The starting design is a 75-residue minibinder that lies against its target, a sirtuin-type deacetylase domain protein from Pseudomonadota, by pairing backbone with backbone.

Target sequence: MTKSIQVISASKFATTFSLRPELHAWLLGAGASAASGIPTGYDMILDFKAKLYCQETRFPRRNVDPSDPLWVQRIDEFFSRTPLLPPPNDPTEYAAAFEAIYPQETHRRQYIDDAISKGTPCFGHRMLAGLITAAKTPCVFTTNFDSLIEDSSLLAASLMPPGTAAKPRVATLDSANVATRCLDEADWPLVAKLHGELSVHFPEKHYP

Starting binder: GLQFQRVEFDDVFALIVNADSDDDPLTVVVFDDPRPVGNGIITKNVFLFRRKKLVEFRVRIDLKSNTAEILEIDD

Co-folded model of the target and the binder:
């Protein structure tokens, strides 16, 4: 059943959040790290498809701008006639394109590691780290592979008087029910890595 | 049921998800990529605590009409 979504201003959200910050948890997808210089899932889909297009057509990769709308259209038209990938905007498109250009898991992991290595904390990471270390938010869930929230929390703690910073517990998806236990026991704050830092995962746009 | 709000931010997709129940007091604020792939539709997996359990919802969001549809629930 389809529901209407109420749209509110950032200022109204900030007012509501500020009154009861402890009642808000956070879920970070790839867009939360875009300002940090880490490509989003959309950026990566465009890159994968351009690489695959050049591989299939023998066209030089250096002559393709994957963010150019004319190139996006040209590449999508090619794949509409060559059924190597799901259609554009299909929920499986990211995973299929990634696997098609990098069939080996170790190469996919290296691509993600390289992309993460470019990232530096943005303002949003630093602000959320401040909330975490001040015990103003119970938990942060992330589908991202970077550690920018953890890194920012360590930095924020280092700027606080000794012994005053809340130390977040970090849990991964393979750590069975840690998030649930933290909620049951009010063992805050928590940073839950839904795909794990050590796992090779696709950036979130499609959750299998 | 679930209630959804979208927050107007530049350069980020921001969605507020909550249960309208005193038993599930946590609101989840989702921050993600604002760019839909081609048609104004975004599909997201959203996590929420309900009755002290972590519950996953797959949600389809239409940015042009500001509507949401729950596609599946894994609990």
């Amino acid at each position: 059943m389809t529901k209407s979504i109420q749209v509110i201003s950032a200022s109204k959200f900030a007012t509501t959040f500020s009154l009861r910050p402890e009642l808000h948890a956070w879920l970070l997808g790839a867009g939360a790290s875009a300002a940090s210089g880490i490509p989003t899932g959309y950026d990566m889909i465009l890159d994968f498809k351009a690489k695959l297009y050049c591989q299939e057509t023998r066209f030089p990769r250096r002559n393709v701008d994957p963010s150019d709308p004319l190139w996006v259209q040209r590449i999508d038209e090619f794949f509409s006639r060559t059924p190597l990938l799901p259609p554009p905007n299909d929920p499986t498109e990211y995973a299929a394109a990634f696997e098609a250009i990098y069939p080996q898991e170790t190469h996919r992991r290296q691509y993600i590691d390289d992309a993460i290595s470019k990232g530096t904390p943005c303002f949003g990471h630093r602000m959320l780290a401040g909330l975490i270390t001040a015990a103003k938010t119970p938990c942060v869930f992330t589908t991202n592979f970077d550690s920018l929230i953890e890194d920012s929390s360590l930095l924020a703690a280092s700027l606080m008087p000794p012994g005053t910073a809340a130390k977040p517990r970090v849990a991964t998806l393979d750590s069975a029910n840690v998030a649930t236990r933290c909620l049951d026991e009010a063992d805050w704050p928590l940073v839950a890595k839904l795909h794990g830092e050590l796992s090779v995962h696709f950036p979130e746009k499609h959750y299998p | 049921g679930l209630q959804f709000q979208r927050v107007e931010f530049d350069d980020v997709f921001a969605l507020i998800v909550n249960a309208d129940s005193d038993d599930d007091p946590l609101t989840v604020v989702v921050f993600d990529d604002p760019r839909p792939v081609g048609n104004g539709i975004i599909t997201k997996n959203v996590f929420l605590f309900r009755r002290k359990k972590l519950v996953e919802f797959r949600v389809r969001i239409d940015l042009k009409s500001n509507t949401a549809e729950i596609l599946e629930i894994d609990d």

Binder strands 1 and 6 flank the target's N-terminal segment, while strand 3 runs along target L23 to G29. Binder F47, F49 and L54 cover a hydrophobic patch around target F141, and binder R35 forms a salt bridge with target D43. All complexes here are modeled, and the binding outcomes are predicted from them rather than measured.

## Variant 1

F9M/D32Y ranks worse than the starting design. Binder M9 still rests on target A10, but Y32 only grazes target G31, whereas D32 hydrogen-bonds to the backbone of target A30 and G31. A small carboxylate probably suits this loop better than a bulky ring.

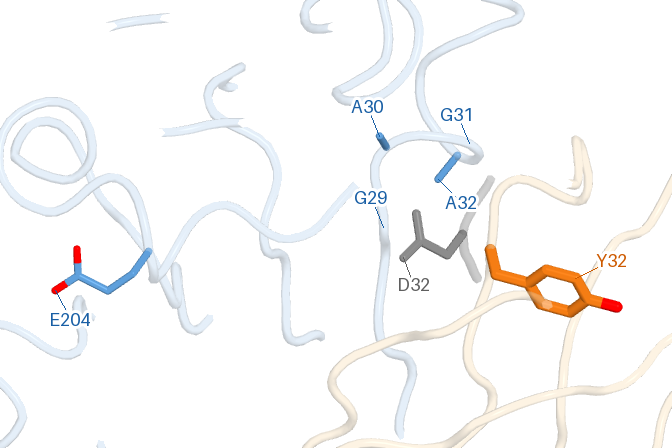
D32Y near target G29, A30 and G31, with the old side chain gray, the new one orange and target residues blue. In every panel, a dashed line is a polar contact in that particular model; a bond that most other predictions lack is treated as absent in the text.

## Variant 2

V29I/N66D is favored by the calculation and becomes the current lead. Binder I29 keeps valine's strand pairing and its contacts with target F13 and W26, and also reaches F17 and H24. Binder D66 makes the same contacts as asparagine. Fuller packing among the aromatic rings is a plausible cause, although neither swap is tested alone.

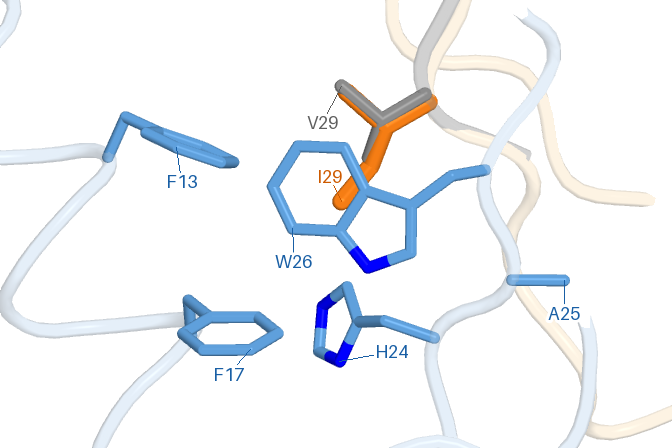
V29I among target F13, F17, H24 and W26.

## Variant 3

R6E/D33K/F49Y/E56H ranks far worse than the current lead, and no reliable complex emerges. In the lead, binder D33 hydrogen-bonds to target T40, and binder F49 lies against target F141, A179 and L183. Reversing a charge or adding a hydroxyl could disturb these sites.

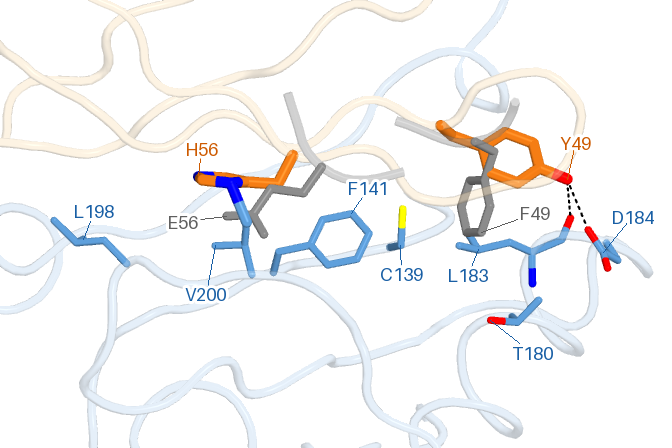
F49Y and E56H with target F141, L183, D184 and L198.

## Variant 4

E8R/F9V/L54R/E69K is a poorer predicted binder than the current lead. Binder R54 gives up leucine's contact with target F141, and the shorter V9 scarcely reaches target A10. Contacts at binder positions 8 and 69 are unchanged, so lost hydrophobic packing is the likelier explanation.

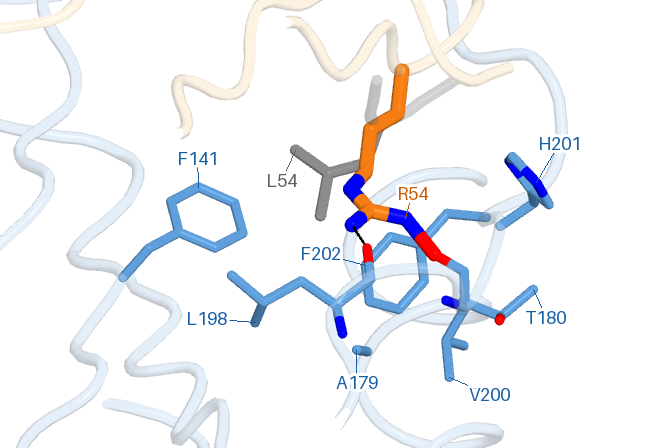
L54R near target F141, A179 and T180.

## Variant 5

The calculation strongly disfavors L26F/R35Q/K44N/A68M. Binder F26 picks up target P138 and W188, but Q35 loses everything arginine provides: a hydrogen bond to target T40, packing against Y42 and the salt bridge with D43. Binder D33 also loses its bond to target T40. Breaking this polar cluster may outweigh the new packing.

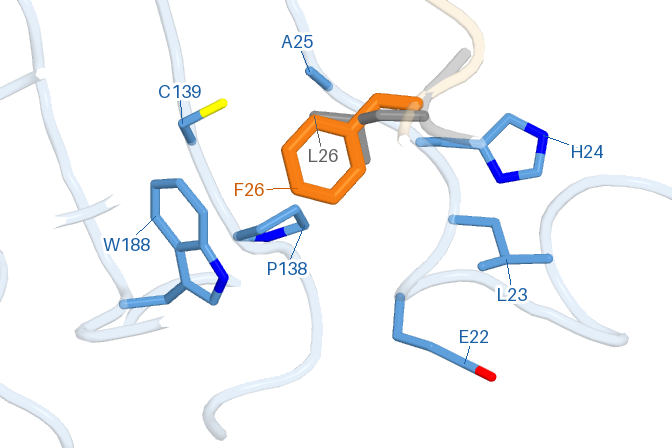
L26F beside target L23, A25, P138 and W188.

## Variant 6

R6L/I29M/D32Q/F49V is a far poorer predicted binder, with no dependable placement on the target. Binder Q32 removes the charge beside target A30 and G31, and V49 offers much less surface to the target's F141 patch. Any of the four swaps could contribute.

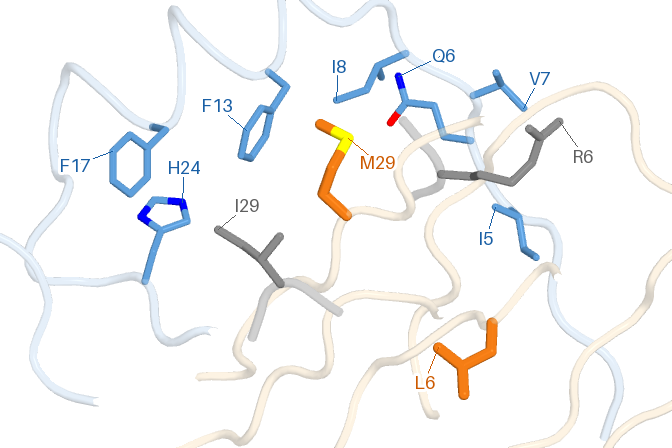
I29M and R6L overlaid on the lead's pose, with target Q6, V7, F13 and F17.

## Variant 7

V7L/D32L/F47I/I61V ranks far worse. The binder shifts, and every swapped position loses something: L7 leaves target A10, I47 leaves target L27, and V61 hardly reaches target I5. Binder L32 has no side-chain oxygen to replace aspartate's hydrogen bonds. The penalty may reflect these losses together.

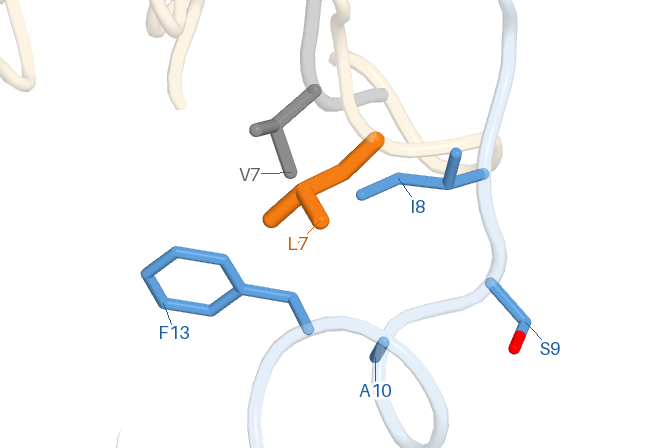
V7L beside target I8, A10 and F13.

## Variant 8

E8Y/D32H/R35V/A68Q is heavily disfavored, and its position on the target is uncertain. It replaces both binder D32, which bonds to the target backbone, and binder R35, which pairs with target D43. Losing two polar anchors is a reasonable but unproven explanation.

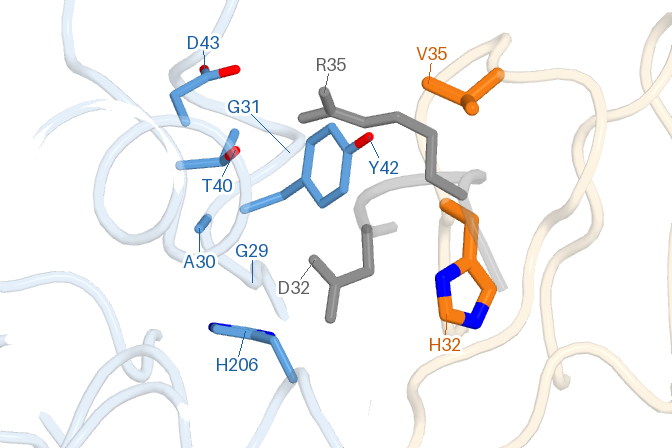
D32H and R35V overlaid on the lead's pose, with target A30, G31, T40 and D43.

## Variant 9

F4N/Q5N/R6Y/T43M ranks far below the current lead and yields no trustworthy pose. In the lead, binder F4 lies against target K3 and I5, and binder Q5 hydrogen-bonds to target Q6. Shortening both while also changing R6 may loosen strand 1.

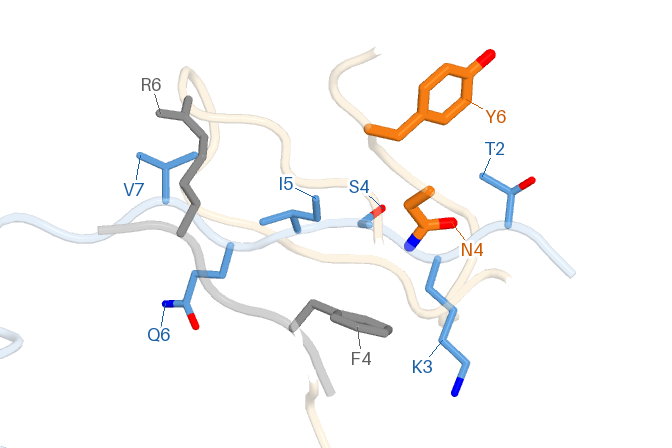
F4N and R6Y overlaid on the lead's pose, with target K3, I5, Q6 and V7.

## Variant 10

R6K/L26R ranks about level with the current lead and is not adopted. Binder K6 preserves the backbone bonds to target Q6 and I8. Binder R26 gains a backbone bond to target L23 but brings its positive charge near target R20, while binder P25 settles against target L23, H24 and P138. Gains and costs may cancel.

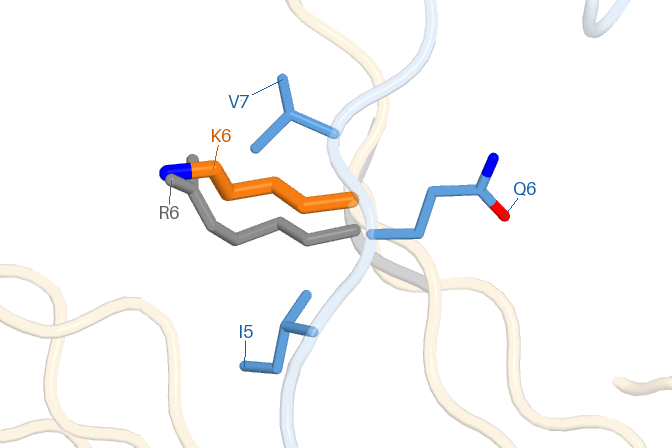
R6K beside target I5, Q6 and V7.

## Variant 11

L2F/R6K is a much poorer predicted binder. Both positions keep their backbone hydrogen bonds, and elsewhere a few contacts come and go. Because R6K is tolerated in variant 10, suspicion falls on L2F, but the contacts do not explain so large a drop.

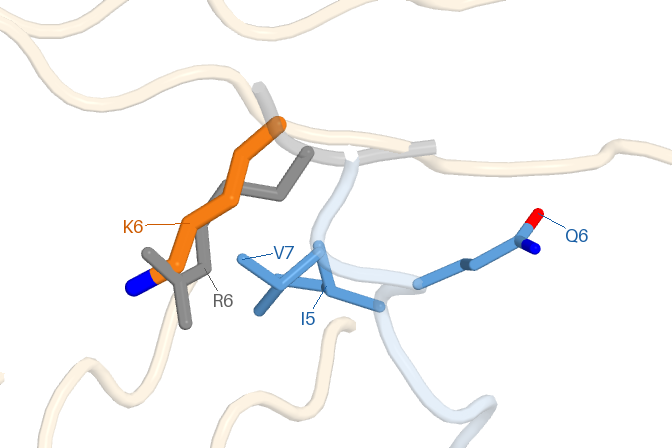
R6K with target I5, Q6 and V7.

## Variant 12

The calculation disfavors L26I/L54Y. Binder I26 trades packing against target L23 and A25 for backbone bonds to them, and binder Y54 still meets target F141. Contacts with target F17 and V7 lapse elsewhere. Tyrosine's hydroxyl may fit the hydrophobic patch poorly, though no clear cause stands out.

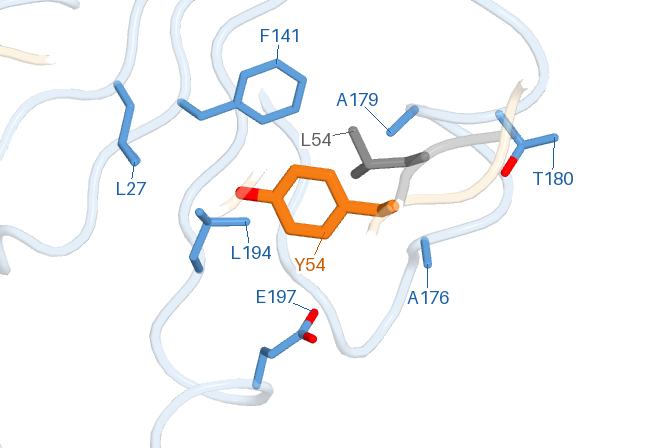
L54Y near target F141, A176, A179 and L194.

## Variant 13

R6K/I29V/F31V/F49A ranks worse than the current lead. Binder V29 no longer reaches target F17 or H24, and binder A49 keeps target L183 but loses F141 and A179. Binder V31 retains its strand pairing and even adds target L28 and A32. Thinner packing at binder positions 29 and 49 is a likely cost.

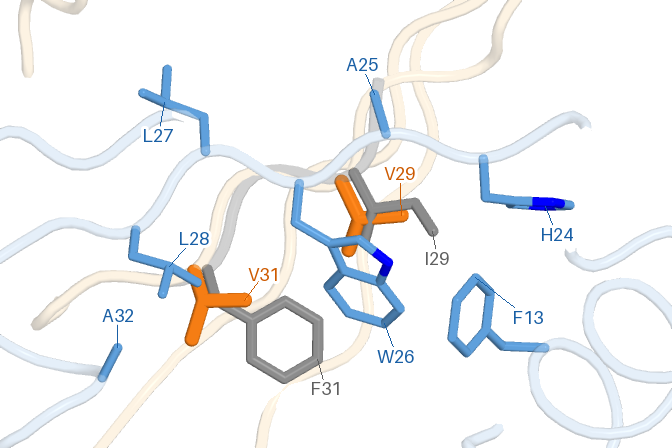
I29V and F31V with target F13, W26, L28 and A32.

## Variant 14

R6K/T27E/K44V/D66N is strongly disfavored and cannot be placed with confidence. Binder K6 and N66 both appear in earlier designs that sit well, which points toward T27E or K44V. Binder T27 pairs with target L23 and A25, and replacing this strand-favoring residue with glutamate could weaken that pairing.

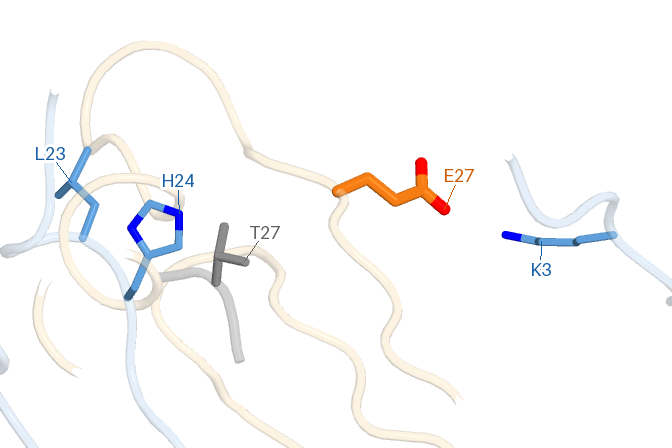
T27E overlaid on the lead's pose, with target K3, L23 and H24.

## Variant 15

R35M/F47A/F49M/D66Y ranks far worse. The binder adopts a different pose, in which A47 and M49 make no lasting contact and M35 lacks the salt bridge. Binder Y66 leaves the target's N-terminal segment for the region around target A176 and L194. Its new contacts apparently do not compensate for the lost anchors.

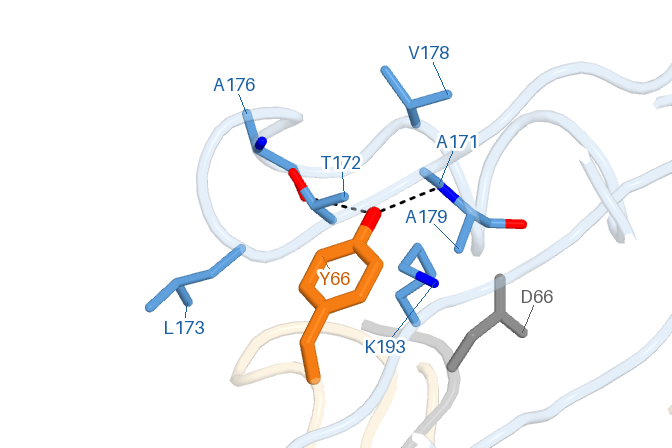
D66Y near target L173, A176 and A179, with the old binder overlaid on the new pose.

## Variant 16

R6K/D10P/L26R/F57L is a better predicted binder and becomes the current lead. Binder K6 and R26 behave as in variant 10, so the difference seems to come from adding D10P and F57L. Neither position has a steady target contact, leaving the gain unexplained at the interface. Proline might stiffen its loop, or leucine might adjust the binder's own packing.

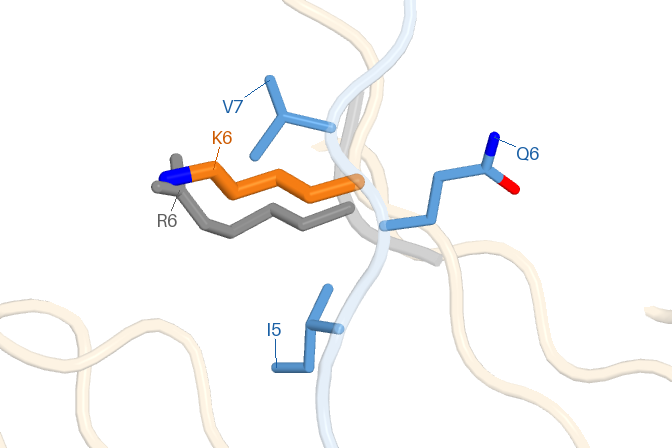
R6K alongside target I5, Q6 and V7.

## Variant 17

F4Y/V12F/A14L/I41T ranks better and takes over as the current lead. Binder Y4 keeps phenylalanine's contacts, while F12 and T41 stay off the target. Binder L14 reaches target F13, which alanine does not. Along binder strand 1, Q5, K6 and V7 gain packing as E8 loses its contacts. Better burial of target F13 may help, though no single swap can be credited.

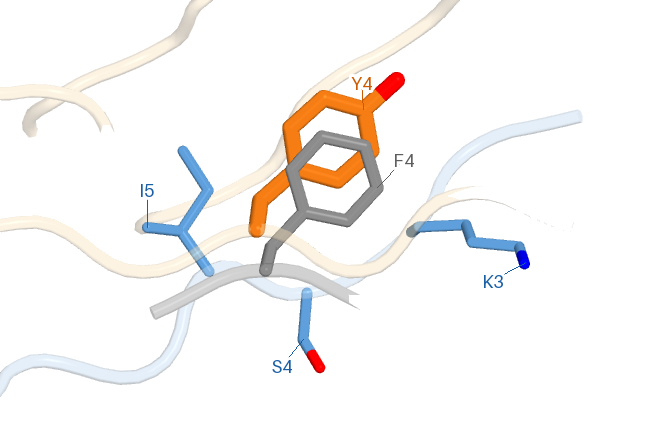
F4Y beside target K3, S4 and I5.

## Variant 18

T27R/I29M/F49Y/E56Q is strongly disfavored against the current lead. Binder R27 and M29 retain the previous contacts, and Q56 only brushes target E197. Binder Y49 hydrogen-bonds to target D184 but abandons F141, A179 and W188. Its hydroxyl may draw the ring off the hydrophobic patch.

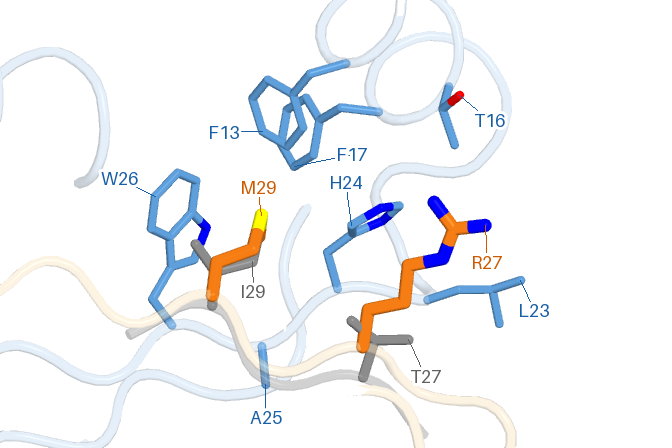
I29M and T27R with target F13, F17, H24 and W26.

## What this target wants

The best design is variant 17, which ranks far better than the start. It carries V29I/N66D, R6K/D10P/L26R/F57L and F4Y/V12F/A14L/I41T.

Final binder: GLQYQKVEFPDFFLLIVNADSDDDPRTVIVFDDPRPVGNGTITKNVFLFRRKKLVELRVRIDLKSDTAEILEIDD

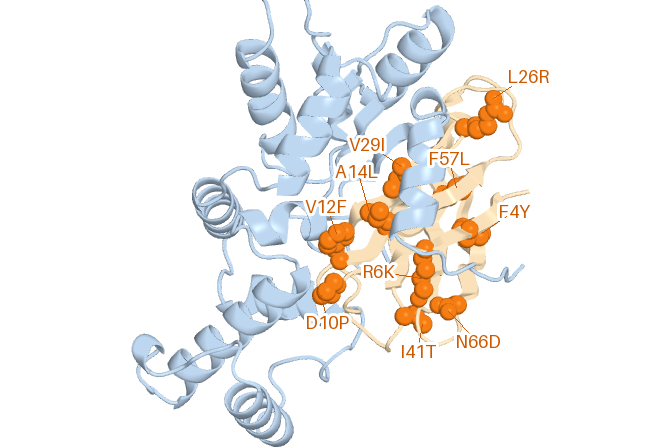
The final complex, with the target pale blue, the binder pale orange and side chains that differ from the start as orange spheres.

The predictions favor a binder that keeps its backbone pairing, with strands 1 and 6 along the target's N-terminal segment and strand 3 along target L23 to G29. Some paired positions allow a choice of side chain: phenylalanine or tyrosine at binder position 4, arginine or lysine at 6, and asparagine or aspartate at 66.

On that framework, they favor hydrophobic side chains at two sites. Binder V7, L14, I16 and I29 surround target F13, and binder F47, F49 and L54 cover the target's F141 patch. They also favor two polar anchors, the short acidic binder D32 against the backbone of target A30 and G31, and the long basic binder R35 reaching target T40, Y42 and D43.

Because the swaps come in groups, these preferences are inferences. Still, every variant that replaces binder D32 or R35, shrinks F47 or F49, or adds polarity at 49 or 54 ranks worse, so the predictions favor avoiding those changes.